Side-chain replacements in a nanobody designed against HigA

The starting design is a 125-residue nanobody modelled against a largely hydrophobic patch on a bacterial HigA family addiction module antidote protein. All structures, and the effects of all sequence changes, are computed rather than measured.

Target sequence: MMRNQMRPIHPGEILREEFVVPFGMSGNALARALHVPANRINAILNESRNLTADTALRLARFFGTTPEFWMNLQKTYELRLAEVSTGVVIQRSIKPNQPGLASPDRSSSPKRSKKVA

Starting nanobody: QVQLVESGGGSVQAGGSLRLSCAASGNTSGMILMGWFRQGPGKEREGVASINYNQGDKYYTDSVKGRFTISQDNAKNTIYLQMNSLKPEDTAMYFCAGLLYLPLSPGDYELKIYWGRGTQVTVSS

Computed backbone of the complex, before any changes:
């Protein structure tokens, strides 16, 4: 099975594919609505710029989401990107805490419906 | 769960007007965007107009600017599309759509688009 959920998903992909494109917006129109320069929004939509807390607050206010929705997308993206790029090196070079000290287990949480789209 | 029901479609001669309605029912808490889409014969579905459900800002595709107006009832459960100066190229099945955002347990959420069944608009020359 493919694990598509393992690839890093930039928050700009979610903003573009679930909000902007389906509802016929442009990056410039969204930037005007958010009172920010157009290049900030267009760079996020093109996945070349990180989504900051300031942008998250503006998106949440405008769309009616929580700011945490956007920040969690950015956090997950950064962790996945780091895992893909340096995860093997980290696993090889840093020894985990001893297993007898940390017996993890747990709780097989069921998967949630989906990360956006 | 949300249901969207379009009405107001029909046949009209070029230059005429029609007004579409889309009523949302069910649990609409969490609705953040609503909009109109259309699909002409043999074509892909395209966005026509949308409205930010909470702020009221409106967006239009270029081919309908100045001719179509999206609007929202005071209760925010119904949107409309006033279509003026209709052209044969506007002939399509028109669909209403709504985007809902629902935060669930901490760190979890649901983001879902609901679609209506569509209403036909036919513009004869």
């Amino acid at each position: 099975m493919m694990r598509n959920q393992m690839r890093p998903i930039h928050p700009g992909e979610i903003l573009r594919e679930e909000f902007v494109v389906p509802f016929g917006m442009s990056g410039n129109a969204l930037a005007r609505a958010l009172h920010v320069p157009a290049n900030r929004i267009n760079a996020i939509l093109n996945e070349s710029r990180n989504l900051t807390a300031d942008t998250a607050l503006r998106l949440a206010r405008f769309f009616g989401t929580t700011p945490e929705f956007w920040m969690n997308l950015q956090k997950t993206y950064e962790l996945r990107l780091a895992e893909v790029s340096t995860g093997v090196v980290i696993q090889r070079s840093i020894k985990p805490n001893q297993p007898g000290l940390a017996s993890p287990d747990r709780s097989s949480s069921p998967k949630r419906s989906k990360k956006v789209a | 769960q949300v249901q969207l029901v379009e009405s107001g479609g029909g046949s009209v001669q070029a230059g005429g007007s029609l007004r579409l309605s889309c009523a949302a029912s069910g649990n609409t808490s969490g609705m953040i965007l609503m909009g109109w889409f259309r699909q002409g014969p043999g074509k892909e579905r395209e966005g026509v107009a949308s409205i930010n459900y909470n702020q009221g800002d409106k967006y239009y595709t270029d081919s309908v600017k100045g001719r179509f107006t999206i609007s929202q009832d005071n209760a925010k459960n119904t949107i409309y599309l006033q279509m003026n100066s209709l052209k044969p190229e506007d002939t399509a099945m028109y669909f209403c759509a709504g985007l809902l955002y629902l935060p669930l347990s901490p760190g979890d959420y649901e983001l879902k688009i609901y679609w209506g069944r569509g209403t036909q608009v036919t513009v004869s020359s």

Numbering is sequential along each chain and follows no antibody scheme. Binder Ile32 and Leu33 (CDR1), Phe37 (framework) and Leu99 (CDR3) together cover target Phe19, Phe23 and Phe63. CDR2 gathers around target Phe62 and hydrogen-bonds to the target backbone. CDR3 also reaches target Glu18, Pro22, Thr66 and Phe69. Each round alters the template, meaning the best design so far.

Round 1. Q55N shortens CDR2 Gln55, which hydrogen-bonds to the backbone of target Arg61 and lies against Phe62. Adding this replacement should make binding weaker, and the template stands. No reliable pose emerges, but the shorter amide may struggle to reach target Phe62.

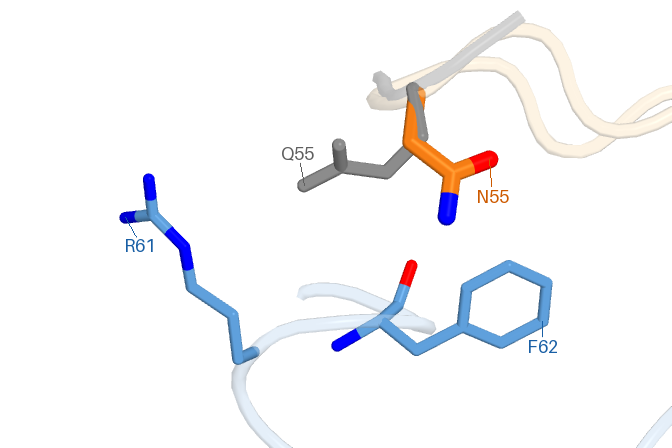
Q55N overlaid on the template's pose near target Arg61 and Phe62, with the old side chain gray, the new one orange and target residues blue. Only one of the repeated predictions is pictured each time, with dashes for its possible hydrogen bonds; only those that persist from model to model count as bonds in the text.

Round 2. Q55N/Y101L pairs the same replacement with one at CDR3 Tyr101, which contacts target Thr65 and Phe69 and hydrogen-bonds to Thr66. The predicted outcome is a loss of affinity, and the pair is dropped. The variant cannot be placed with confidence. Leucine lacks tyrosine's ring and hydroxyl, but Q55N is already unfavorable alone.

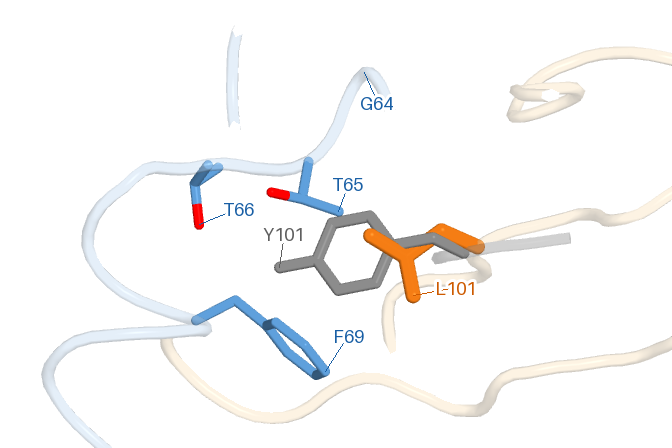
Y101L beside target Thr65, Thr66 and Phe69.

Round 3. I32L/I113H changes CDR1 Ile32, which touches target Phe19, Phe63 and Gly64, and CDR3 Ile113, which touches target Pro22. Introducing both is expected to raise binding, and the variant becomes the template. Leu32 retains target Phe19 and Gly64. His113 hydrogen-bonds to the side chain and backbone of target Glu18 and rests against Pro22 and Phe23. A polar ring plausibly suits this boundary between acidic and nonpolar surface, although neither replacement is tested alone.

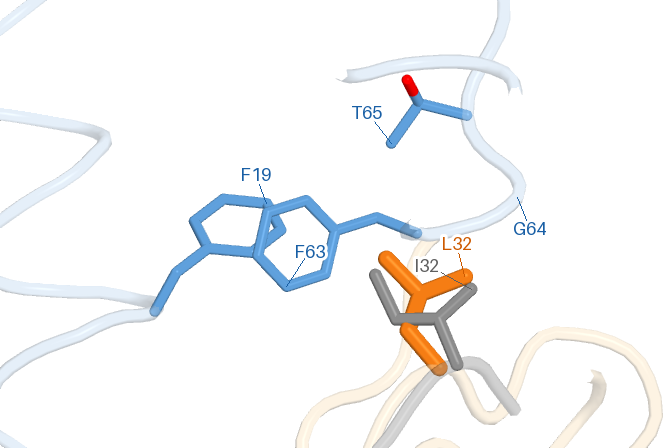
I32L among target Phe19, Phe63 and Gly64.

Round 4. Y101S/H113N removes two CDR3 rings, that of Tyr101 beside target Thr66 and Phe69 and that of His113 beside target Glu18, Pro22 and Phe23. This sharply lowers predicted affinity, so neither is kept. No dependable pose results. Small polar side chains probably cannot supply the packing of one or both rings.

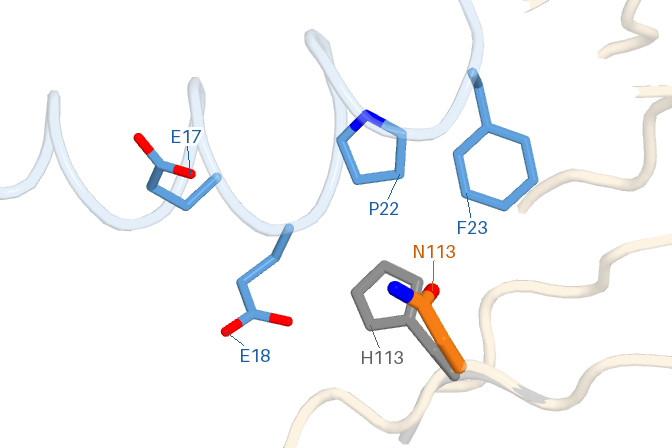
H113N overlaid on the template's pose near target Glu18, Pro22 and Phe23.

Round 5. L33V/N52V/L99W alters all three CDRs. Binder Leu33 and Leu99 share target Phe19 and Phe23, with Leu33 also reaching Met25 and Phe63, while binder Asn52 hydrogen-bonds to the backbone of target Phe62. In this variant, modelled recognition is far poorer, and the template is unchanged. Placement is uncertain, but valine at 33 may leave a gap, or tryptophan may crowd the target's rings.

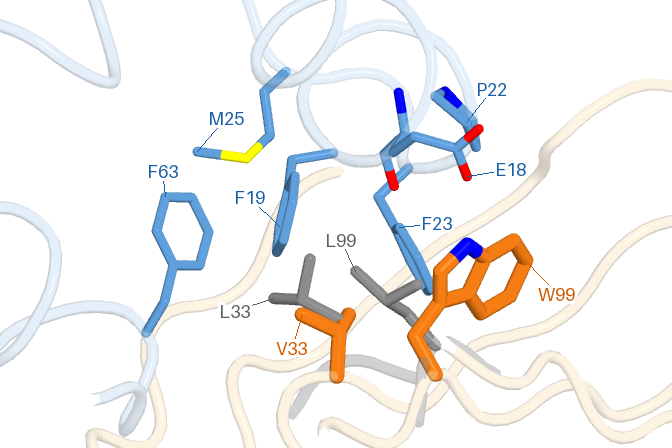
L33V and L99W near target Phe19, Phe23, Met25 and Phe63.

Round 6. L32Q/D57Y/L99D replaces binder Leu32 (on target Phe19 and Gly64), CDR2 Asp57 (on target Phe62) and binder Leu99 (on target Phe19 and Phe23). The model suggests that this greatly hinders recognition, and the set is discarded. There is no trustworthy pose, though burying a charge at 99 against phenylalanines is a likely cost.

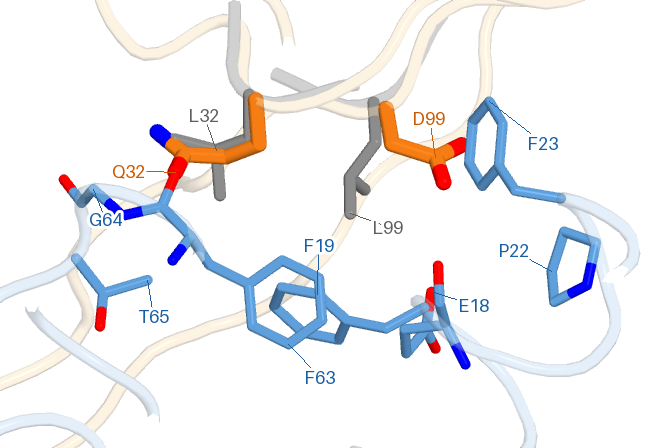
L32Q and L99D overlaid on the template's pose near target Phe19, Phe23 and Gly64.

Round 7. G35F/H113L enlarges CDR1 Gly35, which grazes target Phe23, and replaces binder His113, the hydrogen-bond partner of target Glu18. Adding the pair should make binding much weaker, so the template stays. The binding geometry is unresolved. Since the starting design accommodates isoleucine at 113, lost hydrogen bonds seem an incomplete explanation, and crowding by Phe35 may contribute.

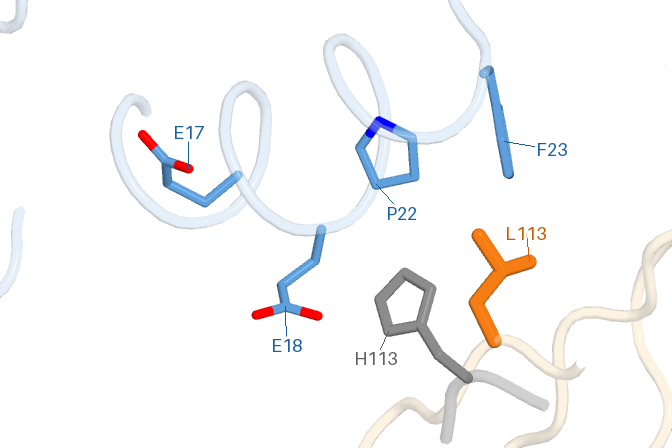
H113L beside target Glu18, Pro22 and Phe23.

Round 8. L32H/L99S puts polar side chains in place of two binder leucines that contact target Phe19. A large loss of affinity is predicted, and neither is retained. The model settles on no clear pose, perhaps because this aromatic patch needs nonpolar cover.

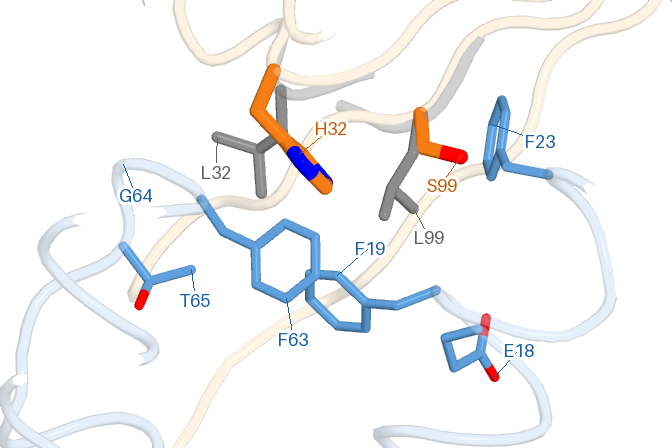
L32H and L99S overlaid on the template's pose near target Phe19, Phe23 and Phe63.

Round 9. N52V alone replaces the CDR2 amide that hydrogen-bonds to the backbone of target Phe62. Introducing it is predicted to raise binding greatly, and it joins the template. Val52 packs against Phe62, suggesting that nonpolar contact is worth more here than the hydrogen bond. Elsewhere, binder Tyr101 gains packing with target Thr66, while binder His113 loses its contact with target Pro22 and its bond to the Glu18 backbone. The loss in round 5 therefore probably arises from L33V, L99W or both.

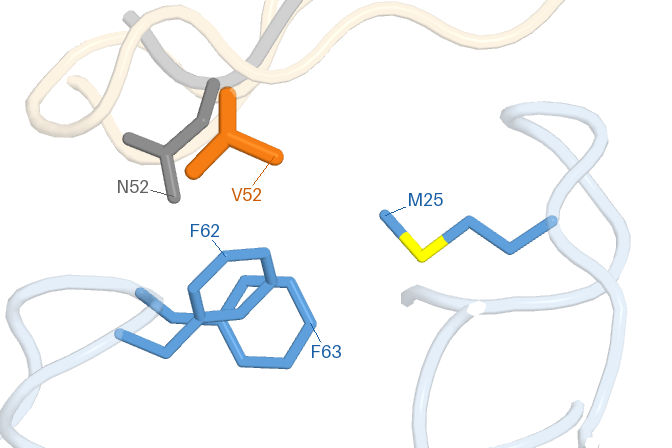
N52V beside target Met25, Phe62 and Phe63.

Round 10. L33F/Y101F/Y109M enlarges binder Leu33 amid target Phe19, Phe23, Met25 and Phe63 and removes the Tyr101 hydroxyl near target Thr66. It also replaces CDR3 Tyr109, now only brushing target Thr66 and Phe69. Together these steeply lower computed affinity and are dropped. Without a reliable pose, crowding at 33 and a lost hydrogen bond at 101 both remain possible causes.

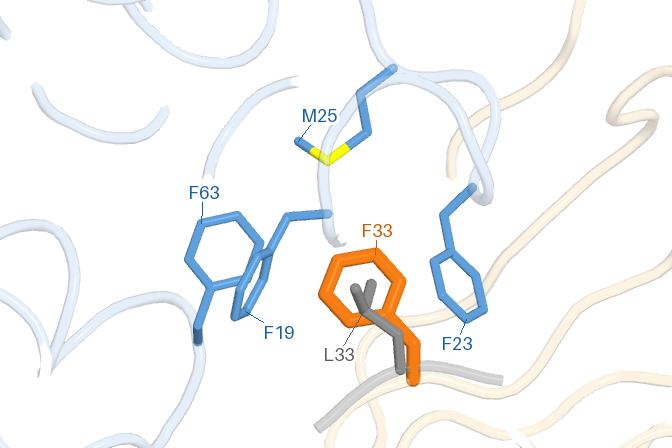
L33F among target Phe19, Phe23, Met25 and Phe63.

Round 11. L99F/Y101K/Y109F changes CDR3 at Leu99 (on target Phe19 and Phe23), Tyr101 (on target Thr65, Thr66 and Phe69) and the peripheral Tyr109. In this variant, recognition is expected to be far poorer, and the template holds. No convincing complex is obtained. Phenylalanine may be too bulky at 99, and flexible, charged lysine may substitute poorly for a ring.

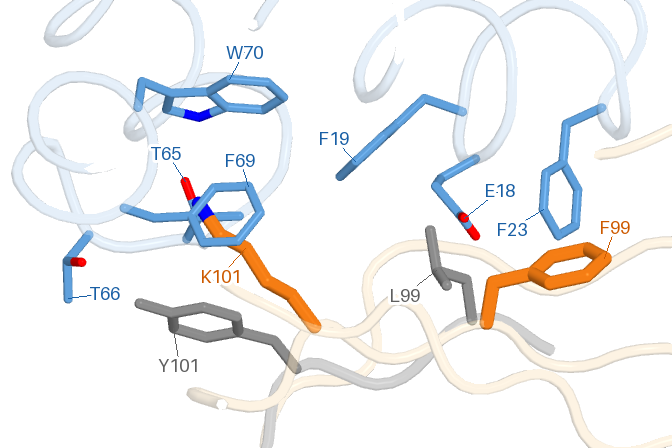
Y101K and L99F overlaid on the template's pose near target Phe19, Phe23, Thr66 and Phe69.

Round 12. L32N/Q55N/K58T alters binder Leu32 (on target Phe19, Gly64 and Thr65), Gln55 (on target Arg61 and Phe62) and CDR2 Lys58, which has no persistent contact. The model suggests that this hinders recognition, and none is kept. Asn32 hydrogen-bonds to the backbone of target Phe62 and Phe63 but leaves Phe19. Asn55 only skims target Phe62, binder Asp57 loses it, and Thr58 stays unengaged. Although binder Asn54 and His113 also gain bonds to the target backbone, the lost packing appears to matter more.

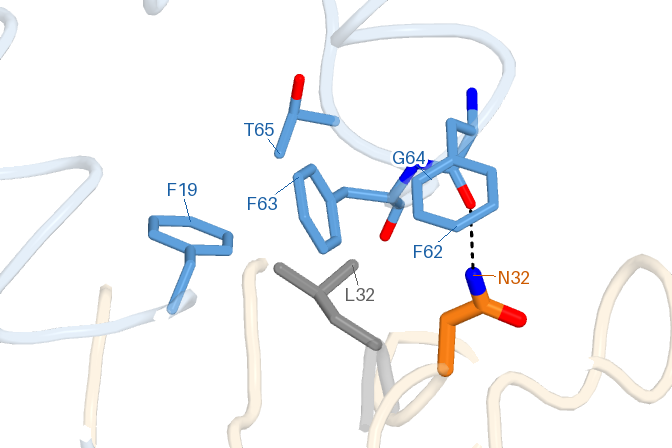
L32N near target Phe19, Phe62 and Phe63.

Round 13. N54V/Q55N changes CDR2 Asn54, in slight contact with target Phe63 and Gly64, and again shortens Gln55 beside target Arg61 and Phe62. The prediction is a large loss of affinity, leaving the template as it is. Val54 meets target Gly64 and binder His113 regains target Pro22, but Asn55 hardly reaches Phe62. Neither replaced residue bonds to the backbone of target Arg61, which may deepen the loss.

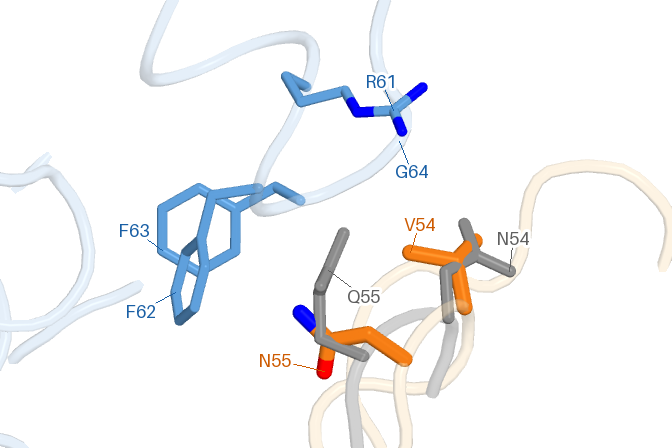
N54V and Q55N along target Arg61, Phe62, Phe63 and Gly64.

Round 14. S29D adds a negative charge at CDR1 Ser29, which makes no lasting target contact. Introducing it should leave binding about the same, and it is not adopted. Asp29 likewise stays clear of the target, which probably explains the result.

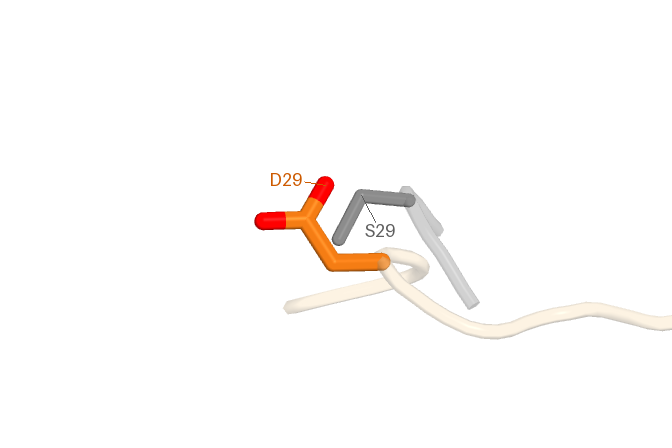
S29D, with no target residue close enough to draw.

Round 15. L33I/Q55V/G98S changes binder Leu33 (on target Phe19, Phe23, Met25 and Phe63), Gln55 (on target Arg61 and Phe62) and CDR3 Gly98, which grazes target Phe23. The combination raises predicted affinity and becomes the template. Ile33 keeps the phenylalanines but loses Met25, and Ser98 remains marginal. Val55 preserves packing against target Phe62, while binder Asn54 takes over the bond to the Arg61 backbone and contacts Gly64. This division of labor may help, but no replacement is isolated.

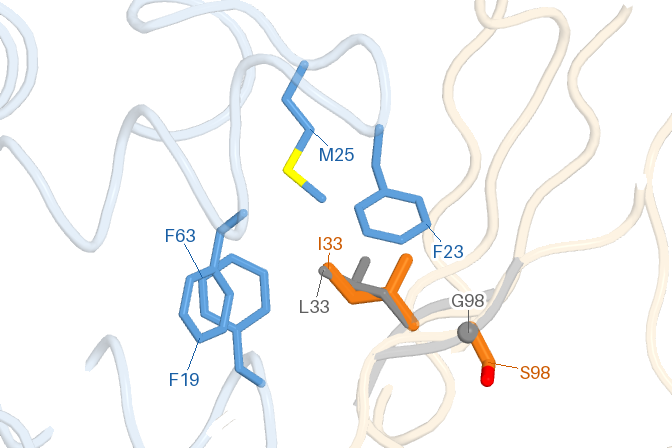
L33I and G98S near target Phe19, Phe23, Met25 and Phe63.

The best design carries I32L/L33I/N52V/Q55V/G98S/I113H. It has a confidently modelled interface and is predicted to bind far better than the starting nanobody.

Final sequence: QVQLVESGGGSVQAGGSLRLSCAASGNTSGMLIMGWFRQGPGKEREGVASIVYNVGDKYYTDSVKGRFTISQDNAKNTIYLQMNSLKPEDTAMYFCASLLYLPLSPGDYELKHYWGRGTQVTVSS

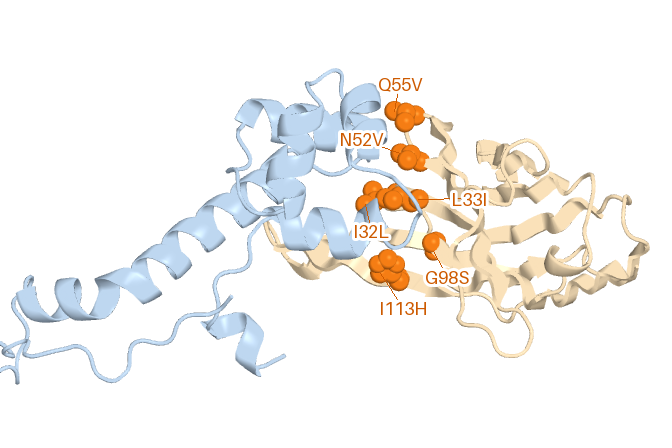
The final complex, with the target pale blue, the binder pale orange and side chains that differ from the start as orange spheres.

Against this target, the predictions favor medium-sized aliphatic side chains at binder positions 32, 33 and 99, covering target Phe19, Phe23 and Phe63. They also favor valines at 52 and 55 against target Phe62, with the clearest evidence at 52. Around this core, the preferred design has hydrogen bonds from binder Ser50 and Asn54 to the target backbone, from Tyr101 to target Thr66, and from His113 to target Glu18. Asparagine at 55 is disfavored alone and in every combination tried. On the less direct evidence of combined replacements, the predictions also argue against polar residues at 32 or 99, aromatic bulk at 33, 35 or 99, and replacing Tyr101 or His113.